Scientist: How does an antibody grip a small, largely helical domain whose surface mixes oily side chains with charged ones? Burying the first kind is favorable, but burying the second without a partner is costly. Our target is a PABC domain-containing protein from Bilateria, and the binder is an antibody Fv.

Target: MLAAAPPQEQKQMLGERLFPLIQTMHSNLAGKITGMLLEIDNSELLHMLESPESLRSKVDEAVVVLRAHHAKKEAAQKVGAVATATS

Starting binder: VH: QVQLVQSGAEVKKPGSSVKVSCKASGGDFDYARDSWVRQAPGQGLEWMGGINFIYGKANYAQKFQGRVTITADESTSTAYMELSSLRSEDTAVYYCARNEGVIFGGRPFYLGILEIWGQGTTVTVSS VL: QSALTQPASVSASPGQSITISCTGTSSDIEGFFFVSWYQQHPGKAPKLLIFDVSNRPSGVSHRFSGSKSGNTASLTISGLQAEDEADYYCASSSLTLRTVFGTGTKVTVL

Predicted structure:
């Protein structure tokens, strides 16, 4: 039972449920996207497990952030802004 | 860019404690997570634990649970690792390393990679 | 917790390609969610080479590539050069950010 587990175990249990679903959407990024989503409140995560549309929306949002982060790391990283790209 | 600068080398006797500092300077690492990794002479890298600056919560490798304490001081951008009950096998170089967080919905999320490394702090434990 | 298994050493001549394996056990399956690779020259701190299995940070040569299959991650160095002589470590992190390093591989350029 999720609610009976310590908070750290709760996130692990939710991650194990989310990961395969996210993997069907983004096989190479699934682990990273799962980690990003686990910072969301558990009640919202439980809703996302029951609602494919809600999950997809959050996954798409996370992908945008992750792509910006990767672009920043591929350019010389002198500024930490998430939306900054090499210009 | 962020730099991690660690405190200087330490020589300690068995049974004592050591506290190593790791100060971040430069860059925008407000939403960072620092890890501590050690390396005994001629040996590989060994993760000890980590802490995020915002929540102040540390987690530890099982091997070090009970002997290591990792803390953070947000006001000085400094993380600390204290290892107690030192033994000769604790002789090692101790590194701090930082995960860069990403911002998602206005909140930091920590990724499990060690992007930035301090220069290392040599701790020698001898009788 | 057990370290990820890497070969102790690998050697090759300049211009050749090498592959370094990094294998977890079945009890380490979670640890391969976030796989990264680090290069360490003697007397220096480790340097990130590859994150999230196959991504290269800025400033890392395209000669380095990463992949994963099952419980094994691989780092490939193509066009081997003298400066590639170093120790290489894989690492995996769980969804709760607990991290395990591999045993390390010494690369020798002949």
């Amino acid at each position: 039972m999720l609610a009976a587990a310590p908070p750290q175990e709760q996130k692990q249990m939710l991650g194990e449920r989310l990961f395969p679903l996210i993997q069907t959407m983004h096989s190479n990024l699934a682990g990273k996207i799962t980690g990003m989503l686990l910072e969301i409140d558990n009640s919202e995560l439980l809703h996302m497990l029951e609602s494919p549309e809600s999950l997809r929306s959050k996954v798409d949002e996370a992908v945008v952030v992750l792509r910006a982060h990767h672009a920043k790391k591929e350019a010389a990283q002198k500024v930490g802004a998430v939306a900054t790209a090499t210009s | 860019q962020v730099q991690l600068v660690q405190s200087g080398a330490e020589v300690k006797k068995p049974g004592s404690s050591v506290k190593v500092s790791c100060k971040a300077s430069g860059g925008d690492f407000d939403y960072a997570r620092d890890s501590w990794v050690r390396q005994a002479p001629g040996q590989g890298l060994e993760w000890m634990g980590g802490i995020n600056f915002i929540y102040g919560k540390a987690n530890y490798a099982q091997k070090f649970q009970g002997r290591v304490t990792i803390t953070a001081d947000e006001s000085t951008s400094t993380a600390y690792m204290e290892l107690s009950s030192l033994r000769s096998e604790d002789t090692a170089v101790y590194y701090c390393a930082r995960n860069e967080g990403v911002i998602f919905g206005g909140r930091p999320f920590y990724l499990g990679i060690l992007e930035i490394w301090g220069q290392g702090t040599t701790v020698t434990v001898s009788s | 917790q057990s370290a990820l298994t890497q070969p102790a050493s690998v050697s090759a001549s300049p211009g050749q390609s090498i592959t370094i394996s990094c294998t977890g056990t079945s009890s380490d399956i979670e640890g391969f969610f976030f796989v990264s690779w680090y290069q360490q020259h003697p007397g220096k701190a480790p340097k990130l080479l590859i994150f999230d299995v196959s991504n290269r940070p800025s400033g890392v040569s395209h000669r380095f590539s990463g992949s994963k299959s099952g419980n094994t991650a691989s780092l490939t160095i193509s066009g081997l050069q003298a400066e590639d002589e170093a120790d290489y470590y894989c690492a995996s992190s769980s969804l709760t950010l607990r991290t395990v390093f591999g045993t390390g591989t010494k690369v020798t350029v002949l």

Colleague: Every structure and binding effect here is computed rather than measured. Numbering runs sequentially along each chain, with binder residues marked VH or VL. The starting design has no reliably predicted pose, so its contacts are unknown. Each trial is compared with the parent sequence, the best design up to that point.

Scientist: The first trial is VL T96I, in CDR-L3. Is predicted binding worse or better?

Colleague: Neither; it is about the same. Isoleucine keeps threonine's branching and drops its hydroxyl, but the pose remains unsettled, and the mutation is not kept.

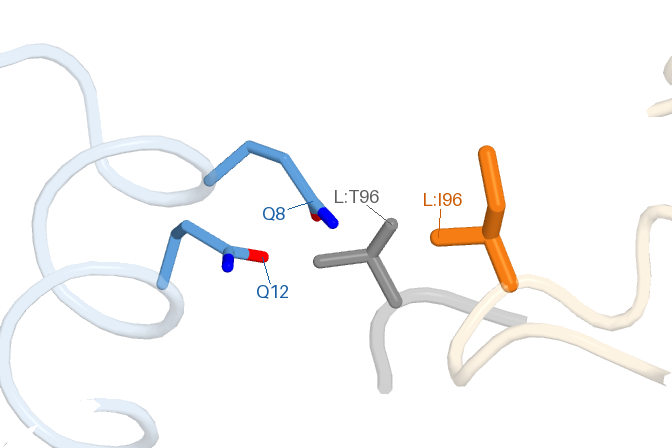
VL T96I near target Gln8 and Gln12, with the old side chain gray, the new one orange and target residues blue. Dashes in these pictures mark polar contacts in a single prediction; a bond that most other predictions lack is treated as absent in the text.

Scientist: Suppose VH V102Q in CDR-H3 and VL F34Q in CDR-L1 were introduced, again with no known contacts. What would happen to binding?

Colleague: It would probably weaken. There is still no dependable pose. Trading two hydrophobic side chains for polar amides may remove useful packing surface, but neither mutation can be singled out.

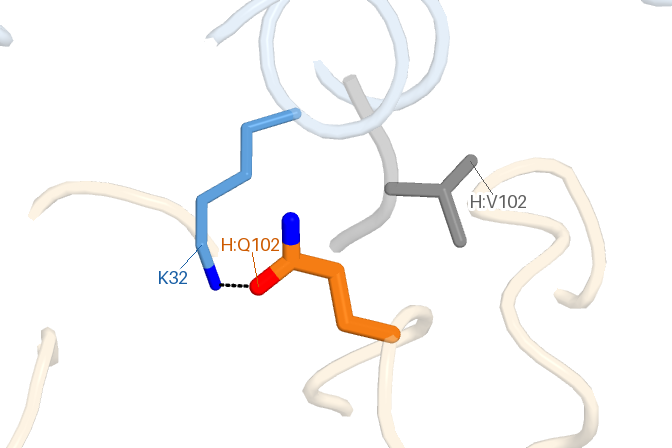
VH V102Q near target Lys32, with the old binder laid onto the new pose.

Scientist: Would VH I103V, at another CDR-H3 position without known contacts, be considered affinity-maturing?

Colleague: No, predicted affinity stays flat. Removing one carbon leaves the pose unresolved, so the starting design remains the parent sequence.

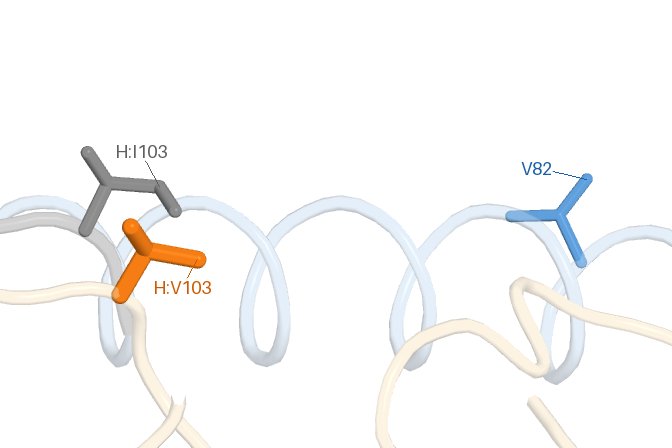
VH I103V near target Val82.

Scientist: VL Leu95, in CDR-L3, has no established contacts either. Is predicted binding worse or better with L95W?

Colleague: Better, and a credible pose appears. VL Trp95 packs against the target's Lys11 and Leu38 and hydrogen-bonds to the backbone of Gly35. Its broad indole ring offers both a packing surface and an NH donor, which may be what fixes the binder in place. This becomes the parent sequence.

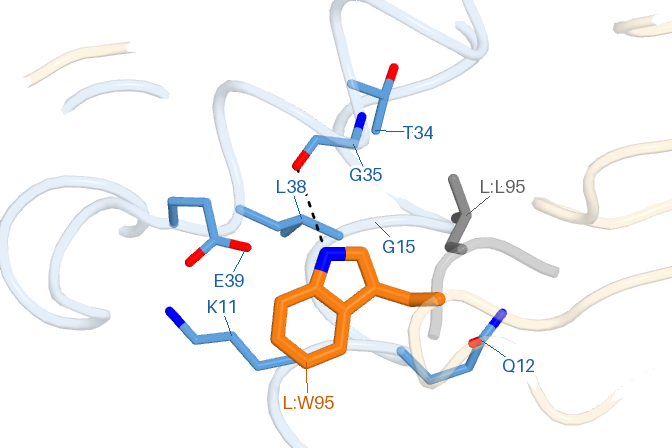
VL L95W among target Lys11, Gln12, Gly35 and Leu38.

Scientist: In that pose, VH Phe109 of CDR-H3 rests on target Gly35 and Met36. Suppose we introduce F109Y. What happens?

Colleague: Binding would probably weaken, and the pose becomes uncertain again. Tyrosine adds only a hydroxyl, so I infer that this spot accommodates extra bulk or polarity poorly. Phenylalanine stays.

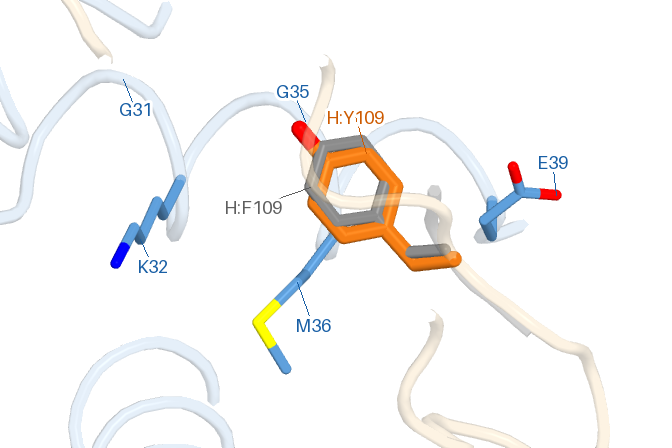
VH F109Y beside target Lys32, Gly35, Met36 and Glu39.

Scientist: Would VL W95F mature affinity? It replaces the tryptophan contacting target Lys11, Leu38 and Gly35.

Colleague: No, it is predicted to erode affinity, and no reliable pose remains. Phenylalanine, like the original leucine, is smaller than tryptophan and has no side-chain donor. Being hydrophobic or aromatic seems insufficient here, though size and hydrogen bonding cannot be separated.

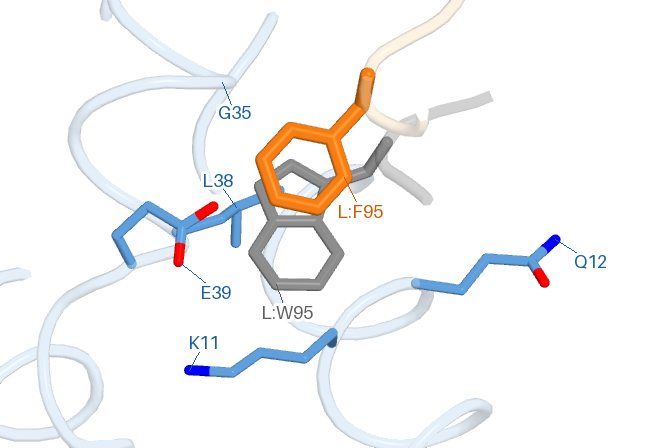
VL W95F near target Lys11, Gly35 and Leu38.

Scientist: VH Gly105 in CDR-H3 has no stable contact, and VL Thr96 grazes target Gln8. Is predicted binding worse or better with VH G105D and VL T96F?

Colleague: Worse. VL Phe96 packs against target Gln8, Lys11 and Gln12, and VH Asp105 forms a salt bridge with Lys58, but it also sits near the like charge of Glu44. VL Phe32 loses target Gly15 and Thr34 to VL Trp95. Repulsion or that rearrangement could outweigh the gains, and either mutation could be responsible.

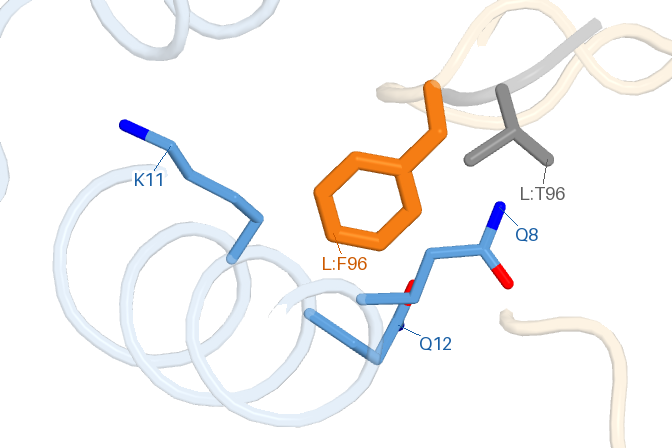
VL T96F beside target Gln8, Lys11 and Gln12.

Scientist: Suppose VH P108G were introduced, where the CDR-H3 proline just brushes target Glu39. What would happen?

Colleague: Binding would probably weaken. The glycine makes no lasting contact, the pose shifts, and VL Phe32 loses target Gly15, Phe19 and Thr34, which other VL rings pick up. Glycine frees the backbone, so a looser loop is a plausible cause. The parent sequence still carries only VL L95W.

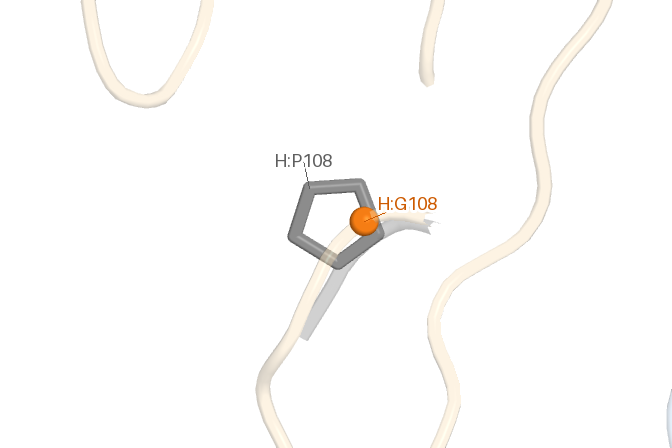
VH P108G, with no target residue close enough to be drawn.

Scientist: Would VH K57R with VH P108V be affinity-maturing? Lys57, in CDR-H2, has no persistent contact, and Pro108 has that slight touch on target Glu39.

Colleague: Yes, the pair is predicted to mature affinity by a large margin. Yet VH Arg57 still has no persistent contact, and VH Val108 only brushes Glu39. The gains lie elsewhere: VH Arg107 packs against target Glu39 and forms a salt bridge with Asp41, and VL Phe34 reaches Gly35, although VH Phe104 loses Val65.

Branched valine restricts the backbone more than glycine does, and differently from proline, so it might position the neighboring arginine well. That is an inference, since neither mutation is tried alone. Both join the parent sequence.

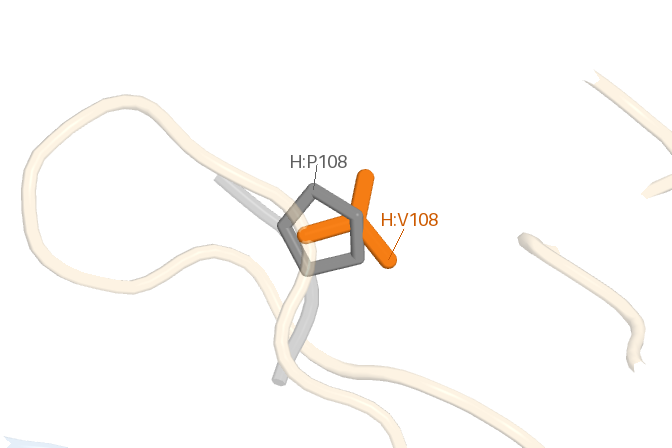
VH P108V, with no target residue close enough to be drawn.

Scientist: VH Phe109 now covers target Lys32, Gly35, Met36 and Glu39. VL Phe32, in CDR-L1, covers Gln12, Gly15, Glu16, Phe19, Gly31, Thr34 and Leu38. Is predicted binding worse or better with VH F109Y and VL F32G?

Colleague: Far worse. VH Tyr109 keeps the phenylalanine's contacts except Lys32. VL Gly32 makes only a backbone hydrogen bond to target Lys32, the pose shifts, and VL Phe34 loses Gly31 and Gly35. New backbone bonds seem a poor substitute for a ring filling a broad patch, though the tyrosine may share the blame.

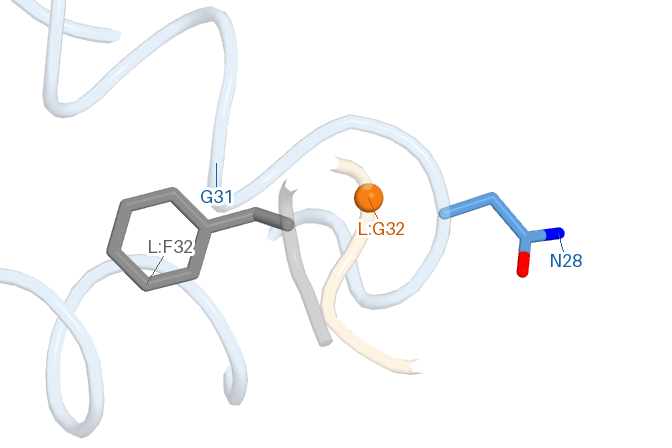
VL F32G near target Asn28 and Gly31, with the old binder laid onto the new pose.

Scientist: Suppose we introduce VL G31S and VL F34A, both in CDR-L1. The glycine skims target Phe19, and the phenylalanine lies against target Gly31, Lys32 and Gly35. What happens?

Colleague: Binding would probably weaken greatly. Neither new residue holds a contact, and VL Phe32 loses target Gln12, Gly15 and Glu16, despite some gains elsewhere. Glycines leave a flat stretch of helix that a ring can cover and alanine probably cannot reach. The serine may also disturb the loop.

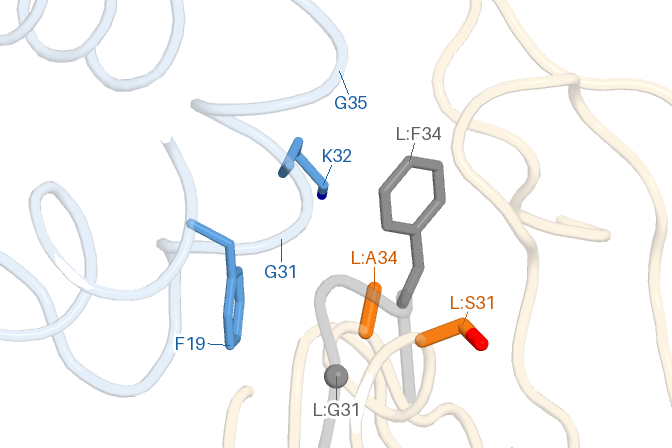
VL F34A and VL G31S near target Phe19, Gly31, Lys32 and Gly35.

Scientist: Would VL F33L be considered affinity-maturing? That CDR-L1 ring makes only glancing contact with target Gly31.

Colleague: No, it is predicted to erode affinity severely, leaving no trustworthy pose. So slight a contact does not explain that. Perhaps the ring braces the loop between VL Phe32 and Phe34.

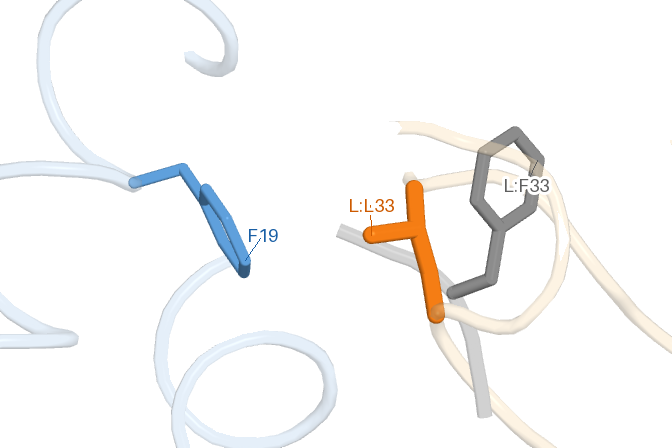
VL F33L near target Phe19.

Scientist: Is predicted binding worse or better with VH R33G and VH F109Y? Arg33, in CDR-H1, has no regular target contact, while Phe109 occupies its patch around target Gly35 and Met36.

Colleague: Far worse. VH Gly33 makes no regular contact either, and VH Tyr109 again misses target Lys32. VL Phe32 loses Glu16, Gly31 and Leu38, while VH Glu100 gains a hydrogen bond to His69. The disturbance apparently spreads to VL, but this pair cannot show which mutation causes it.

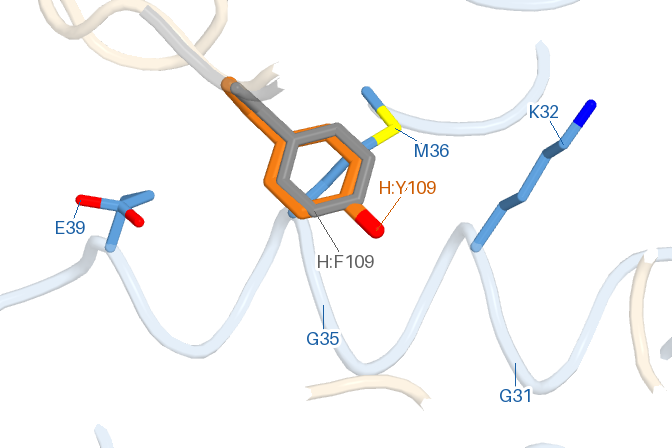
VH F109Y beside target Gly31, Lys32, Gly35, Met36 and Glu39.

Scientist: Suppose VH F109Y, on that same patch, came with VL T96F, where the threonine now packs against target Gln8. What would happen?

Colleague: Binding would probably weaken sharply. The pose is too uncertain to assign contacts. Both mutations add bulk at the interface, so crowding is possible.

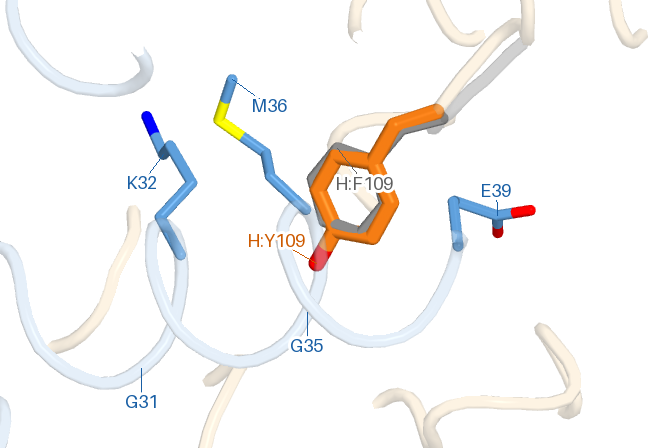
VH F109Y near target Lys32, Gly35, Met36 and Glu39.

Scientist: Would VH F109Y alone mature this parent sequence, with Phe109 against target Lys32, Gly35, Met36 and Glu39?

Colleague: No, predicted affinity erodes badly. The tyrosine loses Glu39, VH Arg107 loses its salt bridge to Asp41, and VL Phe32 and Phe34 lose target Gly31 and Gly35, respectively. The hydroxyl finds no evident hydrogen-bond partner and may unseat the surrounding residues. Since this mutation suffices for a large predicted loss, the pairs containing it say little about their other mutations.

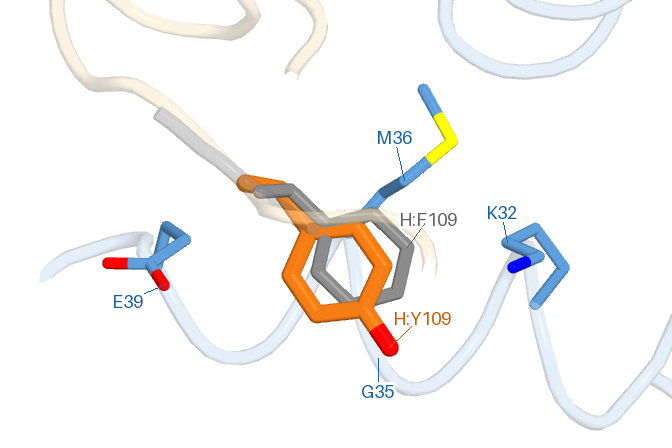
VH F109Y against target Lys32, Gly35, Met36 and Glu39.

Scientist: Is predicted binding worse or better when VH F109Y, at those same contacts, is combined with VL G31S, whose glycine skims target Phe19?

Colleague: Far worse, with no dependable pose. The serine does not rescue the tyrosine, and its own effect remains unknown.

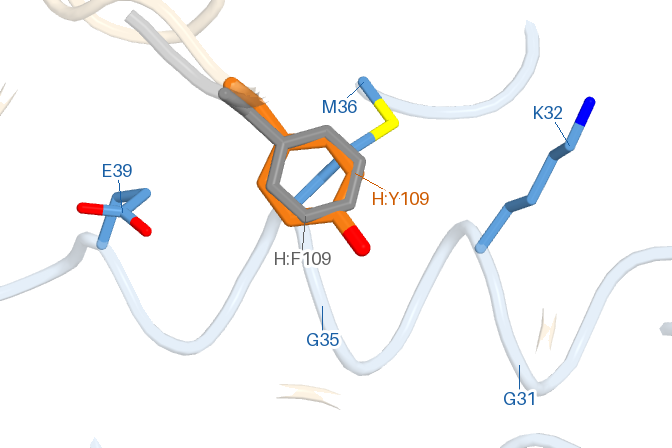
VH F109Y with target Gly31, Lys32, Gly35, Met36 and Glu39.

Scientist: Which design comes out best overall?

Colleague: The one carrying VL L95W, VH K57R and VH P108V. Its predicted binding is far better than the starting design's, and its interface is modelled with confidence.

Final binder: VH: QVQLVQSGAEVKKPGSSVKVSCKASGGDFDYARDSWVRQAPGQGLEWMGGINFIYGRANYAQKFQGRVTITADESTSTAYMELSSLRSEDTAVYYCARNEGVIFGGRVFYLGILEIWGQGTTVTVSS VL: QSALTQPASVSASPGQSITISCTGTSSDIEGFFFVSWYQQHPGKAPKLLIFDVSNRPSGVSHRFSGSKSGNTASLTISGLQAEDEADYYCASSSWTLRTVFGTGTKVTVL

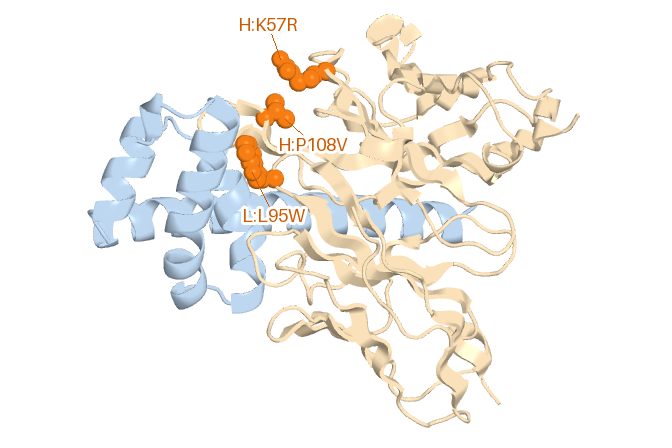
The whole final complex, with the target pale blue, the binder pale orange and side chains that differ from the start as orange spheres.

Scientist: So what does this target want from a binder?

Colleague: The predictions favor aromatic rings gathered around the target helix running through Gly31, Gly35 and Leu38. The best-supported choices are tryptophan at VL 95 and phenylalanine at VH 109. In the final model, the tryptophan packs against target Gln8, Lys11 and Leu38, with its hydrogen bond now going to Gln12. Phenylalanines at VL 32 and 34 extend the packing, and VL Phe33 seems to support them. VH Phe104, never mutated, covers target Met36, Leu37, Ile40, Glu61 and Ala62, while VH Val102 meets Val65 and His69.

Around that core, the models favor complementary charges: VH Arg107 with target Asp41, VH Glu100 and Glu115 with Lys73, and VL Asp52 with Lys32. VH Arg57 and Val108 are favored as a pair, apparently indirectly.

The predictions argue against tyrosine at VH 109, glycine at VH 108, leucine at VL 33, and leucine or phenylalanine at VL 95. Less certainly, because those mutations come in pairs, they discourage stripping the rings from VL 32 or 34 and placing an acid near target Glu44.